Mutating a minibinder against ureidoglycolate lyase

The target is ureidoglycolate lyase from Saccharomycetales, the budding yeasts. The sequence used here may cover just one domain of the enzyme.

Target sequence: MVLKTFETQGISEVEAELLTPEGFAPYGGVISADHQISTTKSSAANYGTATKVHKVAPIENAYAQCPSGKHATANWNIFRCKAPKHLISNKHDGSKAYLSQVLERHPYSTQTFVPMGQDLKKKSYLVIVAKTDESSDGRLPDPDTFKAFVCRGNQSVTYGRGTWHAPMVVIDEEIPHIDFAVFIHENGVPDEDVNECYFRPGVSIKYSIEKHAAKL

Starting binder sequence: SIAAYMSPAQRAEARAYLEEALAEHGDDVSDGYKGGKMTRIEVEFMRETLDDLDRVDAEEARR

The predicted pose of the binder on its target:
């Protein structure tokens, strides 16, 4: 269900930051071994050839609270995402901008996106989120709170239940697409599975692509 | 307008993408998410972007 279209002419450009578990914590969990191998509880596995890092991004099914009472199934979907070249521009300082025009949320489930077959260290996609506007009785995002993260090919996210997020934005324009494995609970009732808000003309997201050998 | 920050080559690529997407999906829309369909608002935004690309191209042609 499209809940609202916001006017965004007065919304400042948002600068994307590198994805970290700490920076993303208000919005959900990150799956990023480089950050979590030393900071999250772990144990030896597979007779010493593996390290298990425990519970890095919890999964939730809240469909017991859905209006229809229809039970959800747990599903793996594939999202094949292309760079949205019609929404990406070059800035004069050598950085790039993406025009973010839609946020969505899943009121009764977490949603996990895992990129498949990507270069481990390459900056590959953006994750864009916003906080919920508490003055809207928790129904709407706050357009003044857009936040963006540059994600490497070896990083995944779990959006928390009801977290406002954009579609995954492929920023590597030299590859044909990124395939994401996507885990979600869904019951097939459109308005219970997803809510959407649009932004006219959109919120500009500034980002830079540097060599993948830069810090982390 | 984002079109104003694109090179002629970027605008041509953006136009090709938008024209293909609208040809494939632009007449089969919904008022909210329904699997396999674009929303009416997504189509509106795509058509607005095409108009902006045309405007910028026309402005550059007059210089």
């Amino acid at each position: 269900m499209v809940l609202k279209t916001f006017e965004t002419q007065g919304i400042s450009e948002v600068e994307a930051e590198l994805l970290t578990p700490e920076g993303f914590a208000p919005y959900g969990g990150v799956i990023s071994a480089d950050h979590q191998i030393s900071t999250t509880k772990s144990s030896a596995a597979n007779y010493g050839t593996a390290t298990k890092v425990h519970k890095v991004a919890p999964i939730e099914n809240a469909y017991a609270q859905c209006p229809s009472g229809k039970h959800a199934t747990a599903n793996w979907n594939i999202f094949r995402c292309k760079a949205p070249k019609h929404l990406i521009s070059n800035k004069h300082d050598g950085s790039k901008a993406y025009l973010s025009q839609v946020l969505e949320r899943h009121p009764y489930s977490t949603q996990t996106f895992v990129p498949m077959g990507q270069d481990l260290k390459k900056k590959s996609y953006l994750v864009i989120v916003a906080k919920t506007d508490e003055s809207s009785d928790g129904r709407l995002p706050d357009p003044d709170t857009f936040k963006a993260f540059v994600c490497r090919g070896n990083q995944s996210v779990t959006y928390g239940r009801g977290t406002w997020h954009a579609p995954m934005v492929v920023i590597d324009e030299e590859i044909p697409h990124i395939d994401f494995a996507v885990f979600i609970h869904e019951n097939g009732v459109p308005d219970e599975d997803v809510n959407e808000c649009y932004f006219r003309p959109g919120v500009s997201i500034k980002y830079s692509i540097e060599k993948h050998a830069a810090k982390l | 307008s984002i079109a104003a920050y694109m090179s002629p080559a970027q605008r041509a690529e953006a136009r090709a993408y938008l024209e293909e997407a609208l040809a494939e999906h632009g007449d089969d829309v919904s008022d909210g998410y329904k699997g396999g369909k674009m929303t009416r608002i997504e189509v509106e935004f795509m058509r607005e972007t095409l108009d902006d690309l045309d405007r910028v191209d026309a402005e550059e042609a007059r210089r």

The site on the target combines strands and loops. It includes the stretch from Lys82 to Asn90, the group of Leu99, Gln101 and Val102, and the stretch from Val194 to Arg200. The binder has 63 residues, arranged as an opening loop and two helices joined by a second loop.

All structures and effects reported here come from computational prediction, not from measurement. Each trial mutates the reference, meaning the best binder so far, and is compared with it.

Trial 1. What are M6S, Y17E and L18D together likely to do to binding?

Prediction: Likely diminish it greatly. In the starting binder, Met6 in the opening loop and Tyr17 and Leu18 in the first helix all rest against the target's His86. The mutant has no reliably modelled placement, so its contacts are unknown. Trading three largely nonpolar side chains for a serine and two acids probably dismantles the packing around the histidine.

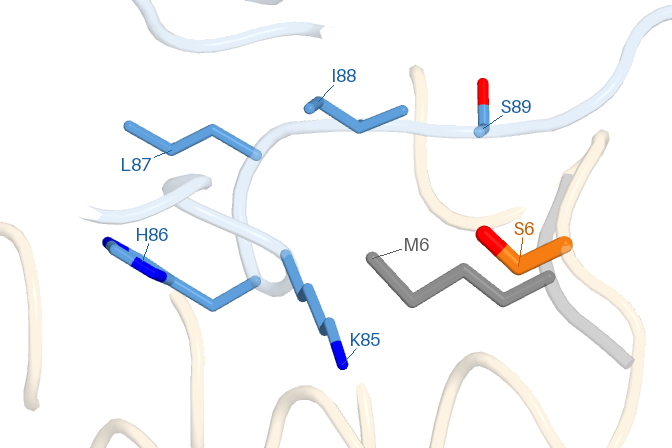
M6S is shown near target Lys85 to Ser89, with the old side chain gray, the new one orange and the target's residues blue. Each close-up shows one of several predicted models, with close polar atoms joined by dashes; a bond that most other predictions lack is treated as absent in the text.

Trial 2. Does Y17Q do anything to binding at all?

Prediction: Yes, it strengthens it greatly, and this design becomes the reference. Where the binder's Tyr17 simply lies against target His86, Gln17 hydrogen bonds to that histidine and to the target backbone at Ala83, Lys85 and His86, while fitting against Pro84 and Lys85. An amide can both donate and accept hydrogen bonds, which probably suits this loop's exposed backbone. Elsewhere, binder Tyr5 gains a backbone-to-backbone hydrogen bond with target Asn90.

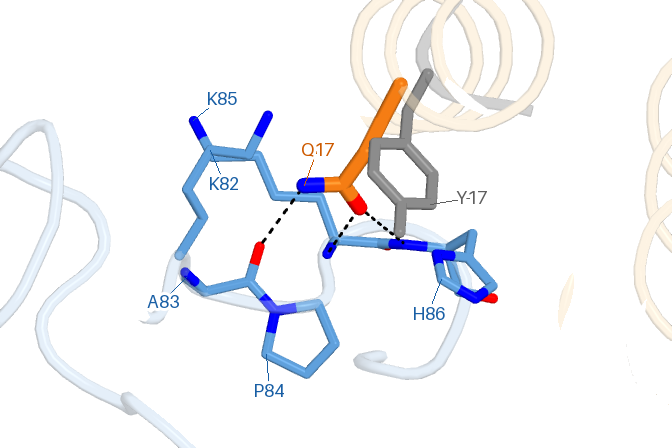
Y17Q is shown beside target Lys82 to His86.

Trial 3. Do A21I and T39V impair binding to the target?

Prediction: No, they improve binding, and both enter the reference. In the binder's first helix, Ile21 just reaches target His86, whereas alanine makes no lasting contact. In the connecting loop, Val39 still lies against target Tyr198 but gives up threonine's hydrogen bond to it. Added nonpolar surface may help, though neither mutation can be credited separately.

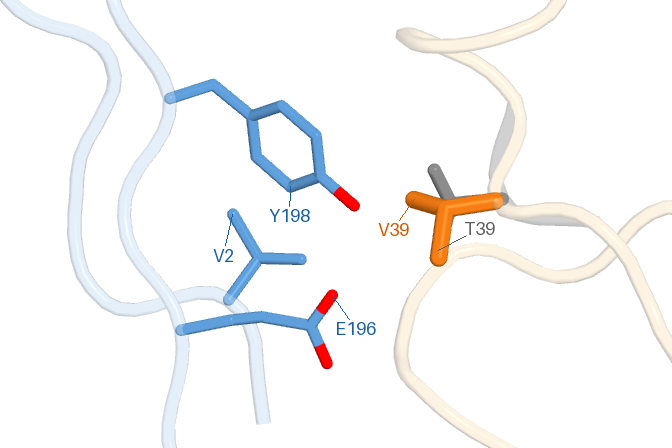
T39V is shown with target Val2, Glu196 and Tyr198.

Trial 4. What is A14V likely to do to binding?

Prediction: Likely diminish it sharply. Either side chain at this first-helix position touches target His86. With valine, however, binder Met6 leaves that histidine, and binder Tyr5 and Gln10 lose their hydrogen bonds to target Asn90. The branched side chain may be too bulky for the gap, pushing its neighbors off the surface.

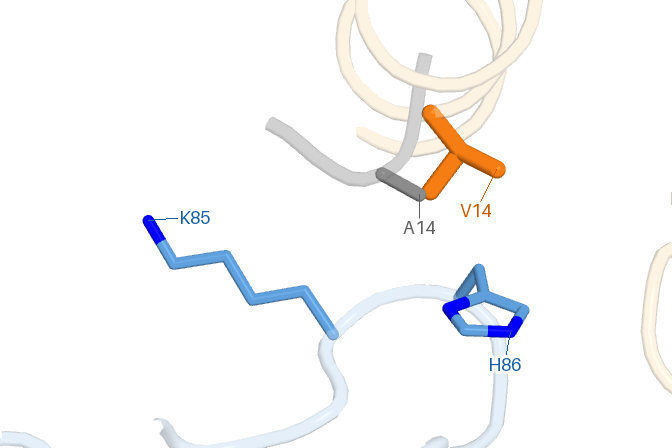
A14V is shown with target Lys85 and His86.

Trial 5. Do I2P, S7T and R62A do anything to binding at all?

Prediction: Not really, they are about neutral, and the reference stands. In the binder's opening loop, Pro2 meets target Leu99 in place of isoleucine's partners, Leu87 and Ser89, perhaps an even exchange. Binder position 7 only grazes target Asn90 before and after, and position 62 in the second helix has no consistent partner.

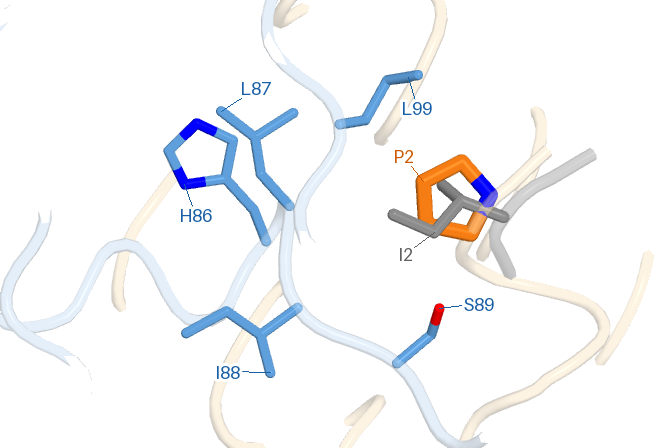
I2P is shown with target His86 to Ser89 and Leu99.

Trial 6. Do Y5L and Q10E impair binding?

Prediction: Yes, binding is impaired. The binder's Leu5 leans on target Ser89 and lacks tyrosine's backbone hydrogen bond to Asn90. In the first helix, Glu10 keeps glutamine's hydrogen bond to that same target residue but adds a negative charge. Either the missing backbone bond or the new charge could be responsible.

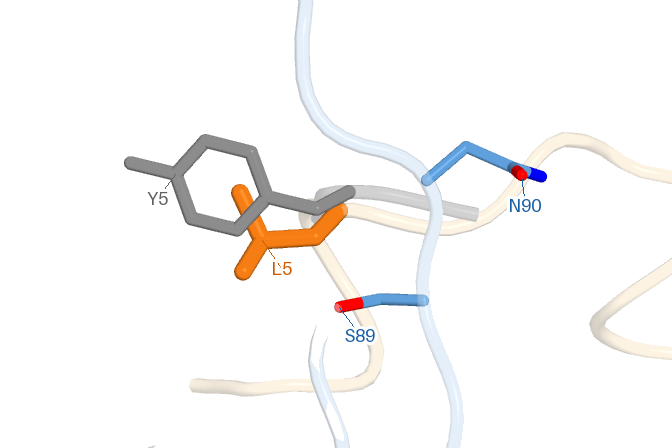
Y5L is shown with target Ser89 and Asn90.

Trial 7. What are S7Q and A14H likely to do to binding?

Prediction: Likely diminish it severely. In the reference, binder Ser7 skims target Asn90 and binder Ala14 sits against target His86. The mutant cannot be placed on the target with confidence. Crowding at position 14 would agree with the valine result, although Gln7 may contribute.

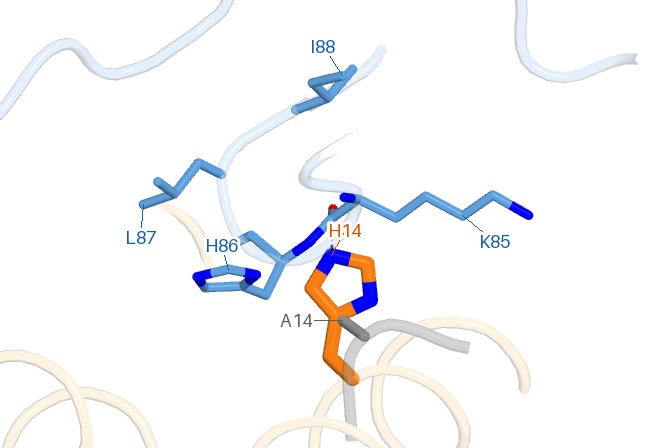
A14H is shown with target Lys85 to Ile88.

Trial 8. Does I2V do anything to binding?

Prediction: Not really, it is about neutral and is not kept. Like proline, the binder's Val2 settles on target Leu99 instead of Leu87 and Ser89. This end of the chain seems to have more than one acceptable resting place.

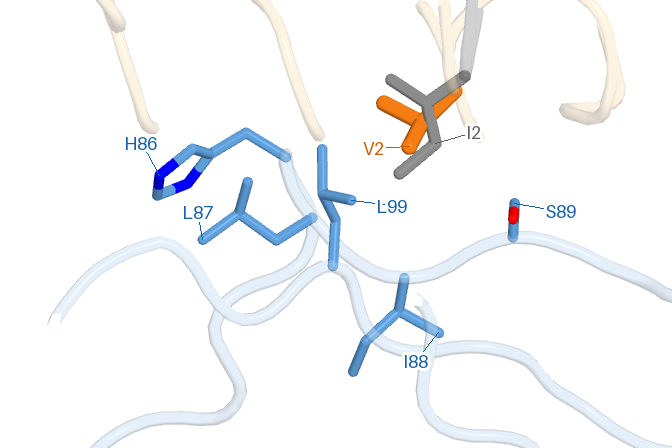
I2V is shown with target His86 to Ser89 and Leu99.

Trial 9. Do Q17M and G35P impair binding to the target?

Prediction: Yes, binding suffers. The binder's Met17 lies along target Lys82, Pro84 and Lys85, but makes none of glutamine's hydrogen bonds. In the connecting loop, Pro35 brushes target Pro190, where glycine has no regular contact. Losing the amide is a plausible cause, but a stiffer loop could matter too.

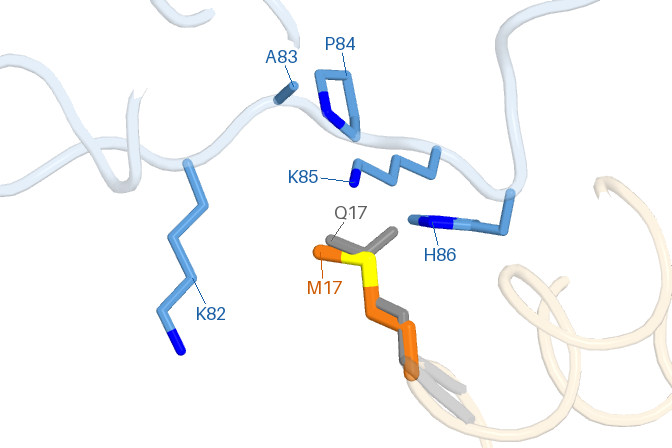
Q17M is shown beside target Lys82 to His86.

Trial 10. What are I2L, Q17Y and I41R likely to do to binding?

Prediction: Likely diminish it greatly. The binder's Tyr17 returns to simple contact with target His86, undoing the hydrogen bonds gained in trial 2, which may explain much of the loss. In the second helix, Arg41 stays against target Tyr198 and turns isoleucine's contact with target Thr5 into a hydrogen bond, but brings positive charge close to target Arg200. Binder Leu2 keeps target Leu87 and swaps Ser89 for Leu99.

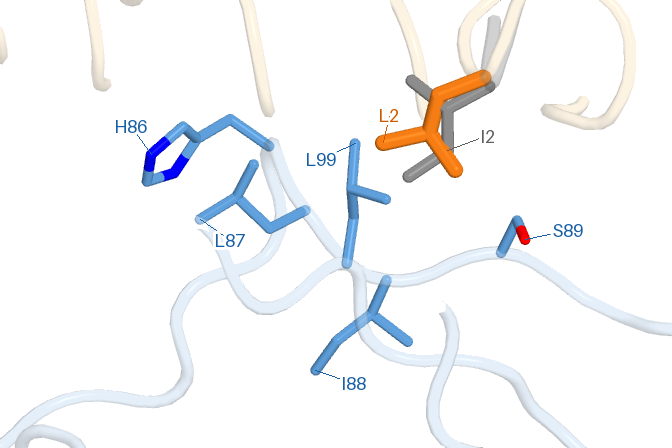
I2L is shown with target His86 to Ser89 and Leu99.

Trial 11. Does Y5N do anything to binding at all?

Prediction: Not really, it is roughly neutral, and the reference is unchanged. The binder's Asn5 preserves the hydrogen bond with target Asn90. That bond joins two backbones, which may be why the aromatic ring is dispensable, although trial 6 suggests that not every replacement preserves it.

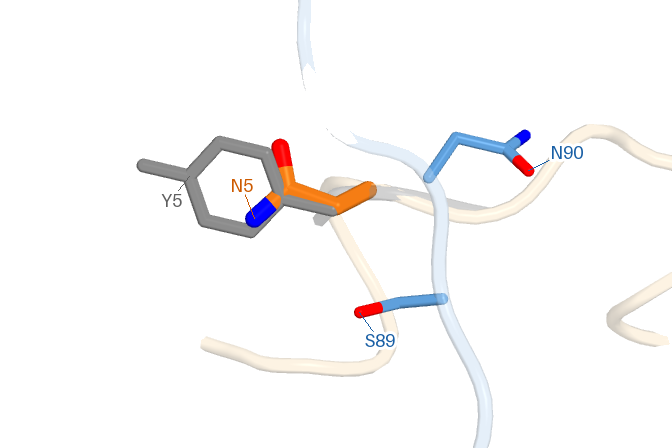
Y5N is shown with target Ser89 and Asn90.

Trial 12. Does S30T impair binding?

Prediction: No; binding is left about intact, and the mutation is not adopted. Neither serine nor threonine at this connecting-loop position stays in contact with the target. Binder Tyr33 loses its backbone hydrogen bond to target Glu196, apparently at little cost.

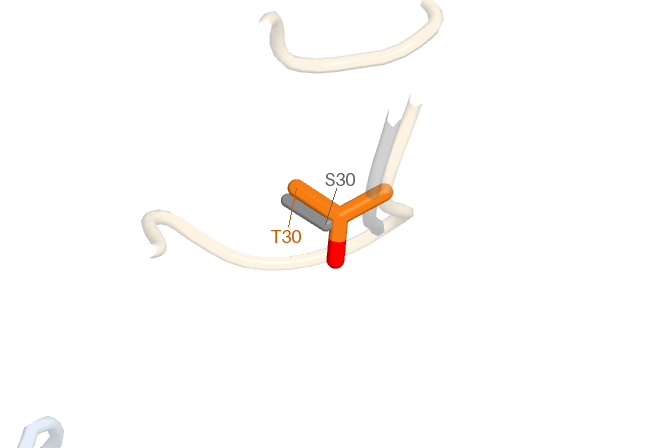
S30T is shown with no target residue near enough to draw.

Trial 13. What are Q17K and E44D likely to do to binding?

Prediction: Likely diminish it by a wide margin. The binder's Lys17 forfeits glutamine's hydrogen bonds and puts a positive charge near target Lys82. In the second helix, the shorter Asp44 scarcely reaches target Arg200, losing glutamate's salt bridge. Both changes may hurt, and a new salt bridge from binder Lys34 to target Glu196 does not make up the difference.

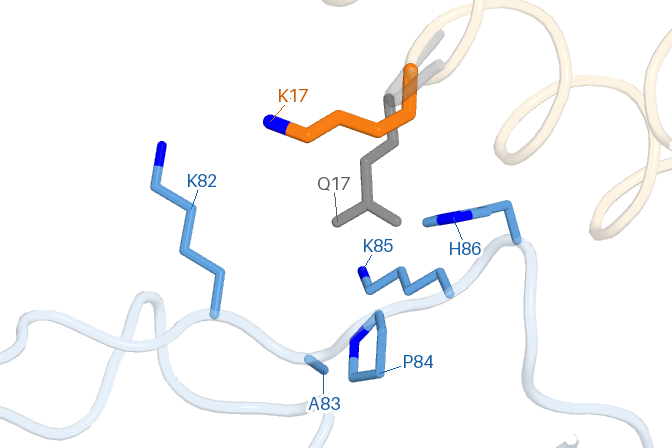
Q17K is shown beside target Lys82 to His86.

Trial 14. Does F45W do anything to binding?

Prediction: Not really, it is about neutral, so the reference stays. In the binder's second helix, Phe45 covers target Gln101, Tyr198 and Arg200, and the larger Trp45 also reaches target Thr5 and Phe199. Losses nearby may offset this: binder Ile41 leaves target Thr5, and binder Glu44 loses its salt bridge to target Arg200.

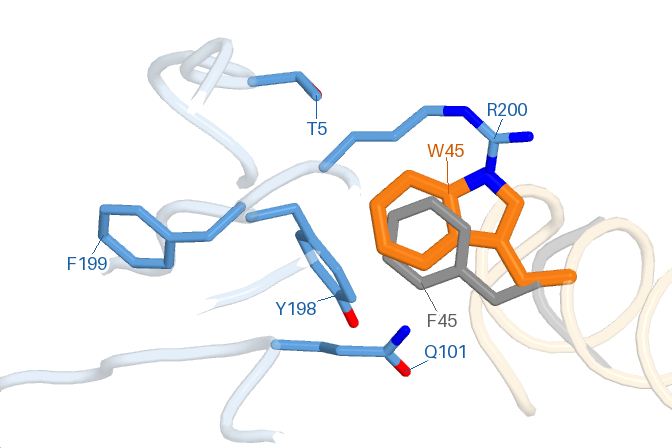
F45W is shown with target Thr5, Gln101 and Tyr198 to Arg200.

Trial 15. Do I2V, A14S and D51A impair binding?

Prediction: Yes, binding is badly impaired. The binder's Ser14 stays against target His86 and adds a hydrogen bond to the Lys85 backbone, yet binder Gln17 no longer packs against that lysine, and binder Tyr5 loses its bond to target Asn90. Binder Val2, here touching target Leu87 and Leu99, is neutral alone, and position 51 in the second helix lies outside the interface. Suspicion therefore falls on serine in a tight space, though an indirect effect of D51A is possible.

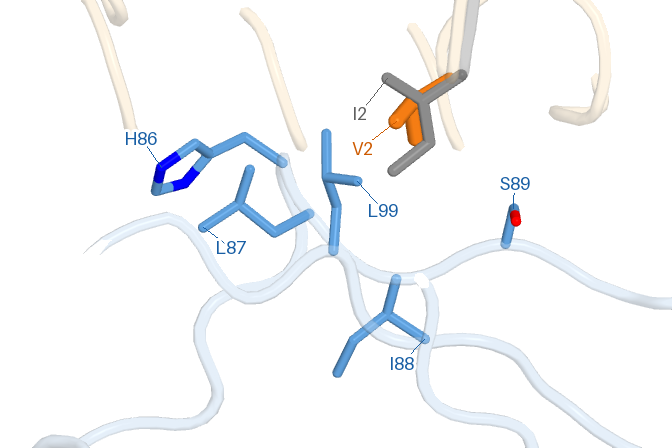
I2V is shown near target His86 to Ser89 and Leu99.

Trial 16. What are V39T and T49A likely to do to binding?

Prediction: Likely nothing much, and neither is kept. The binder's Thr39 remains against target Tyr198 and regains its hydrogen bond. In the second helix, Ala49 meets target His86 more fully than threonine does. These gains may be balanced by binder Gln17 losing contact with target Pro84 and its bond to the His86 backbone.

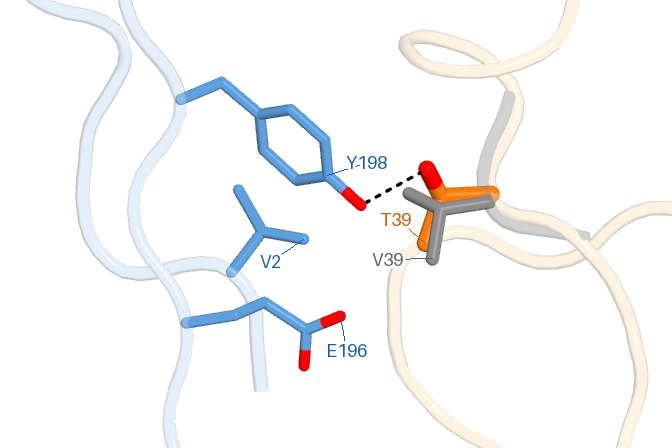
V39T is shown with target Val2, Glu196 and Tyr198.

Trial 17. Do Y5N, E42L and F45W do anything to binding at all?

Prediction: Yes, they strengthen it, and all three enter the reference. In the binder's second helix, Leu42 drops glutamate's hydrogen bond to target Tyr198, stays against the ring and gains contact with target Val102, a natural partner for a nonpolar side chain. Binder Asn5 keeps the backbone bond to target Asn90, and Trp45 again extends to target Thr5 and Phe199. Since Y5N and F45W are each neutral alone, E42L is the likeliest source of the gain, but it may depend on the combination.

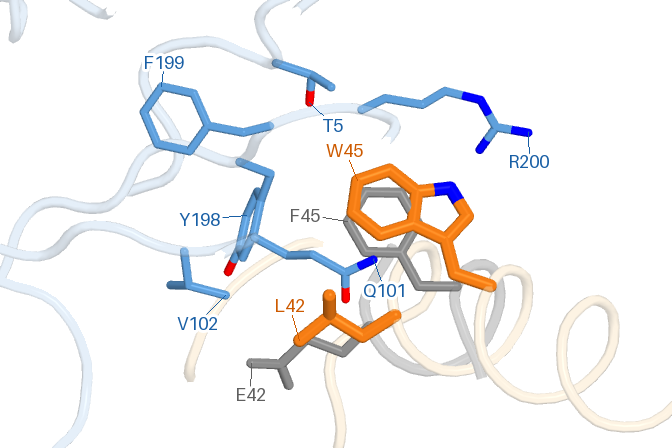
F45W and E42L are shown with target Thr5, Gln101, Val102 and Tyr198 to Arg200.

Trial 18. Does L42R impair binding to the target?

Prediction: Yes, binding is impaired. The binder's Arg42 makes only glancing contact with target Val102 and Tyr198, where leucine fits closely, and binder Val39 also comes away from that tyrosine. A long, charged side chain appears poorly matched to this largely nonpolar patch.

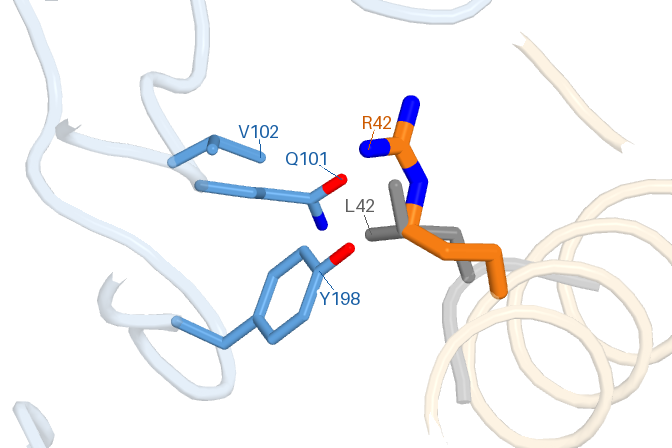
L42R is shown with target Gln101, Val102 and Tyr198.

The best design overall comes from trial 17. It carries Y5N, Y17Q, A21I, T39V, E42L and F45W, has a confidently modelled interface, and is predicted to bind far better than the starting binder.

Final binder sequence: SIAANMSPAQRAEARAQLEEILAEHGDDVSDGYKGGKMVRILVEWMRETLDDLDRVDAEEARR

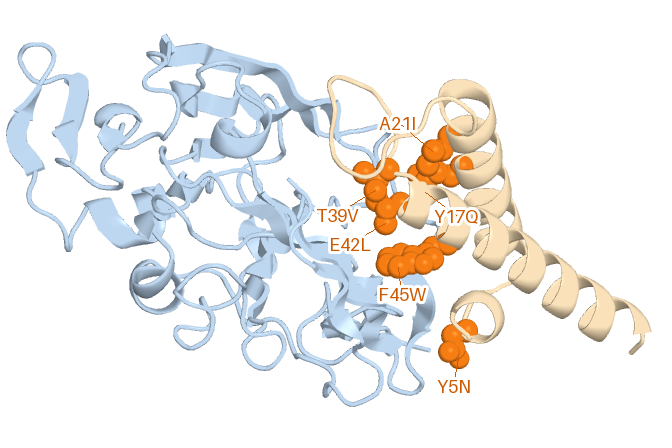
The whole final complex is shown with the target pale blue, the binder pale orange and the side chains that differ from the start as orange spheres.

At the target loop around His86, the predictions favor a binder with glutamine at position 17 to hydrogen bond with the backbone, a small alanine at 14, and nonpolar side chains such as Met6 and Leu18 against the histidine. Position 2 accepts several nonpolar residues, and position 5 takes tyrosine or asparagine, both of which keep the backbone bond to target Asn90.

Around target Val102 and Tyr198, they favor a nonpolar binder face, with leucine at 42, isoleucine retained at 41, and phenylalanine or tryptophan at 45. Valine or threonine appears acceptable at 39. Binder Glu13 and Glu48 form salt bridges with target Lys85 and Arg200 respectively, though no trial tests their worth.

The predictions argue against anything larger than alanine at binder position 14, losing the amide at 17, or arginine at 42. With less certainty, because these mutations come in groups, they also discourage acids at 17 and 18 and positive charges beside the target's Lys82 or Arg200.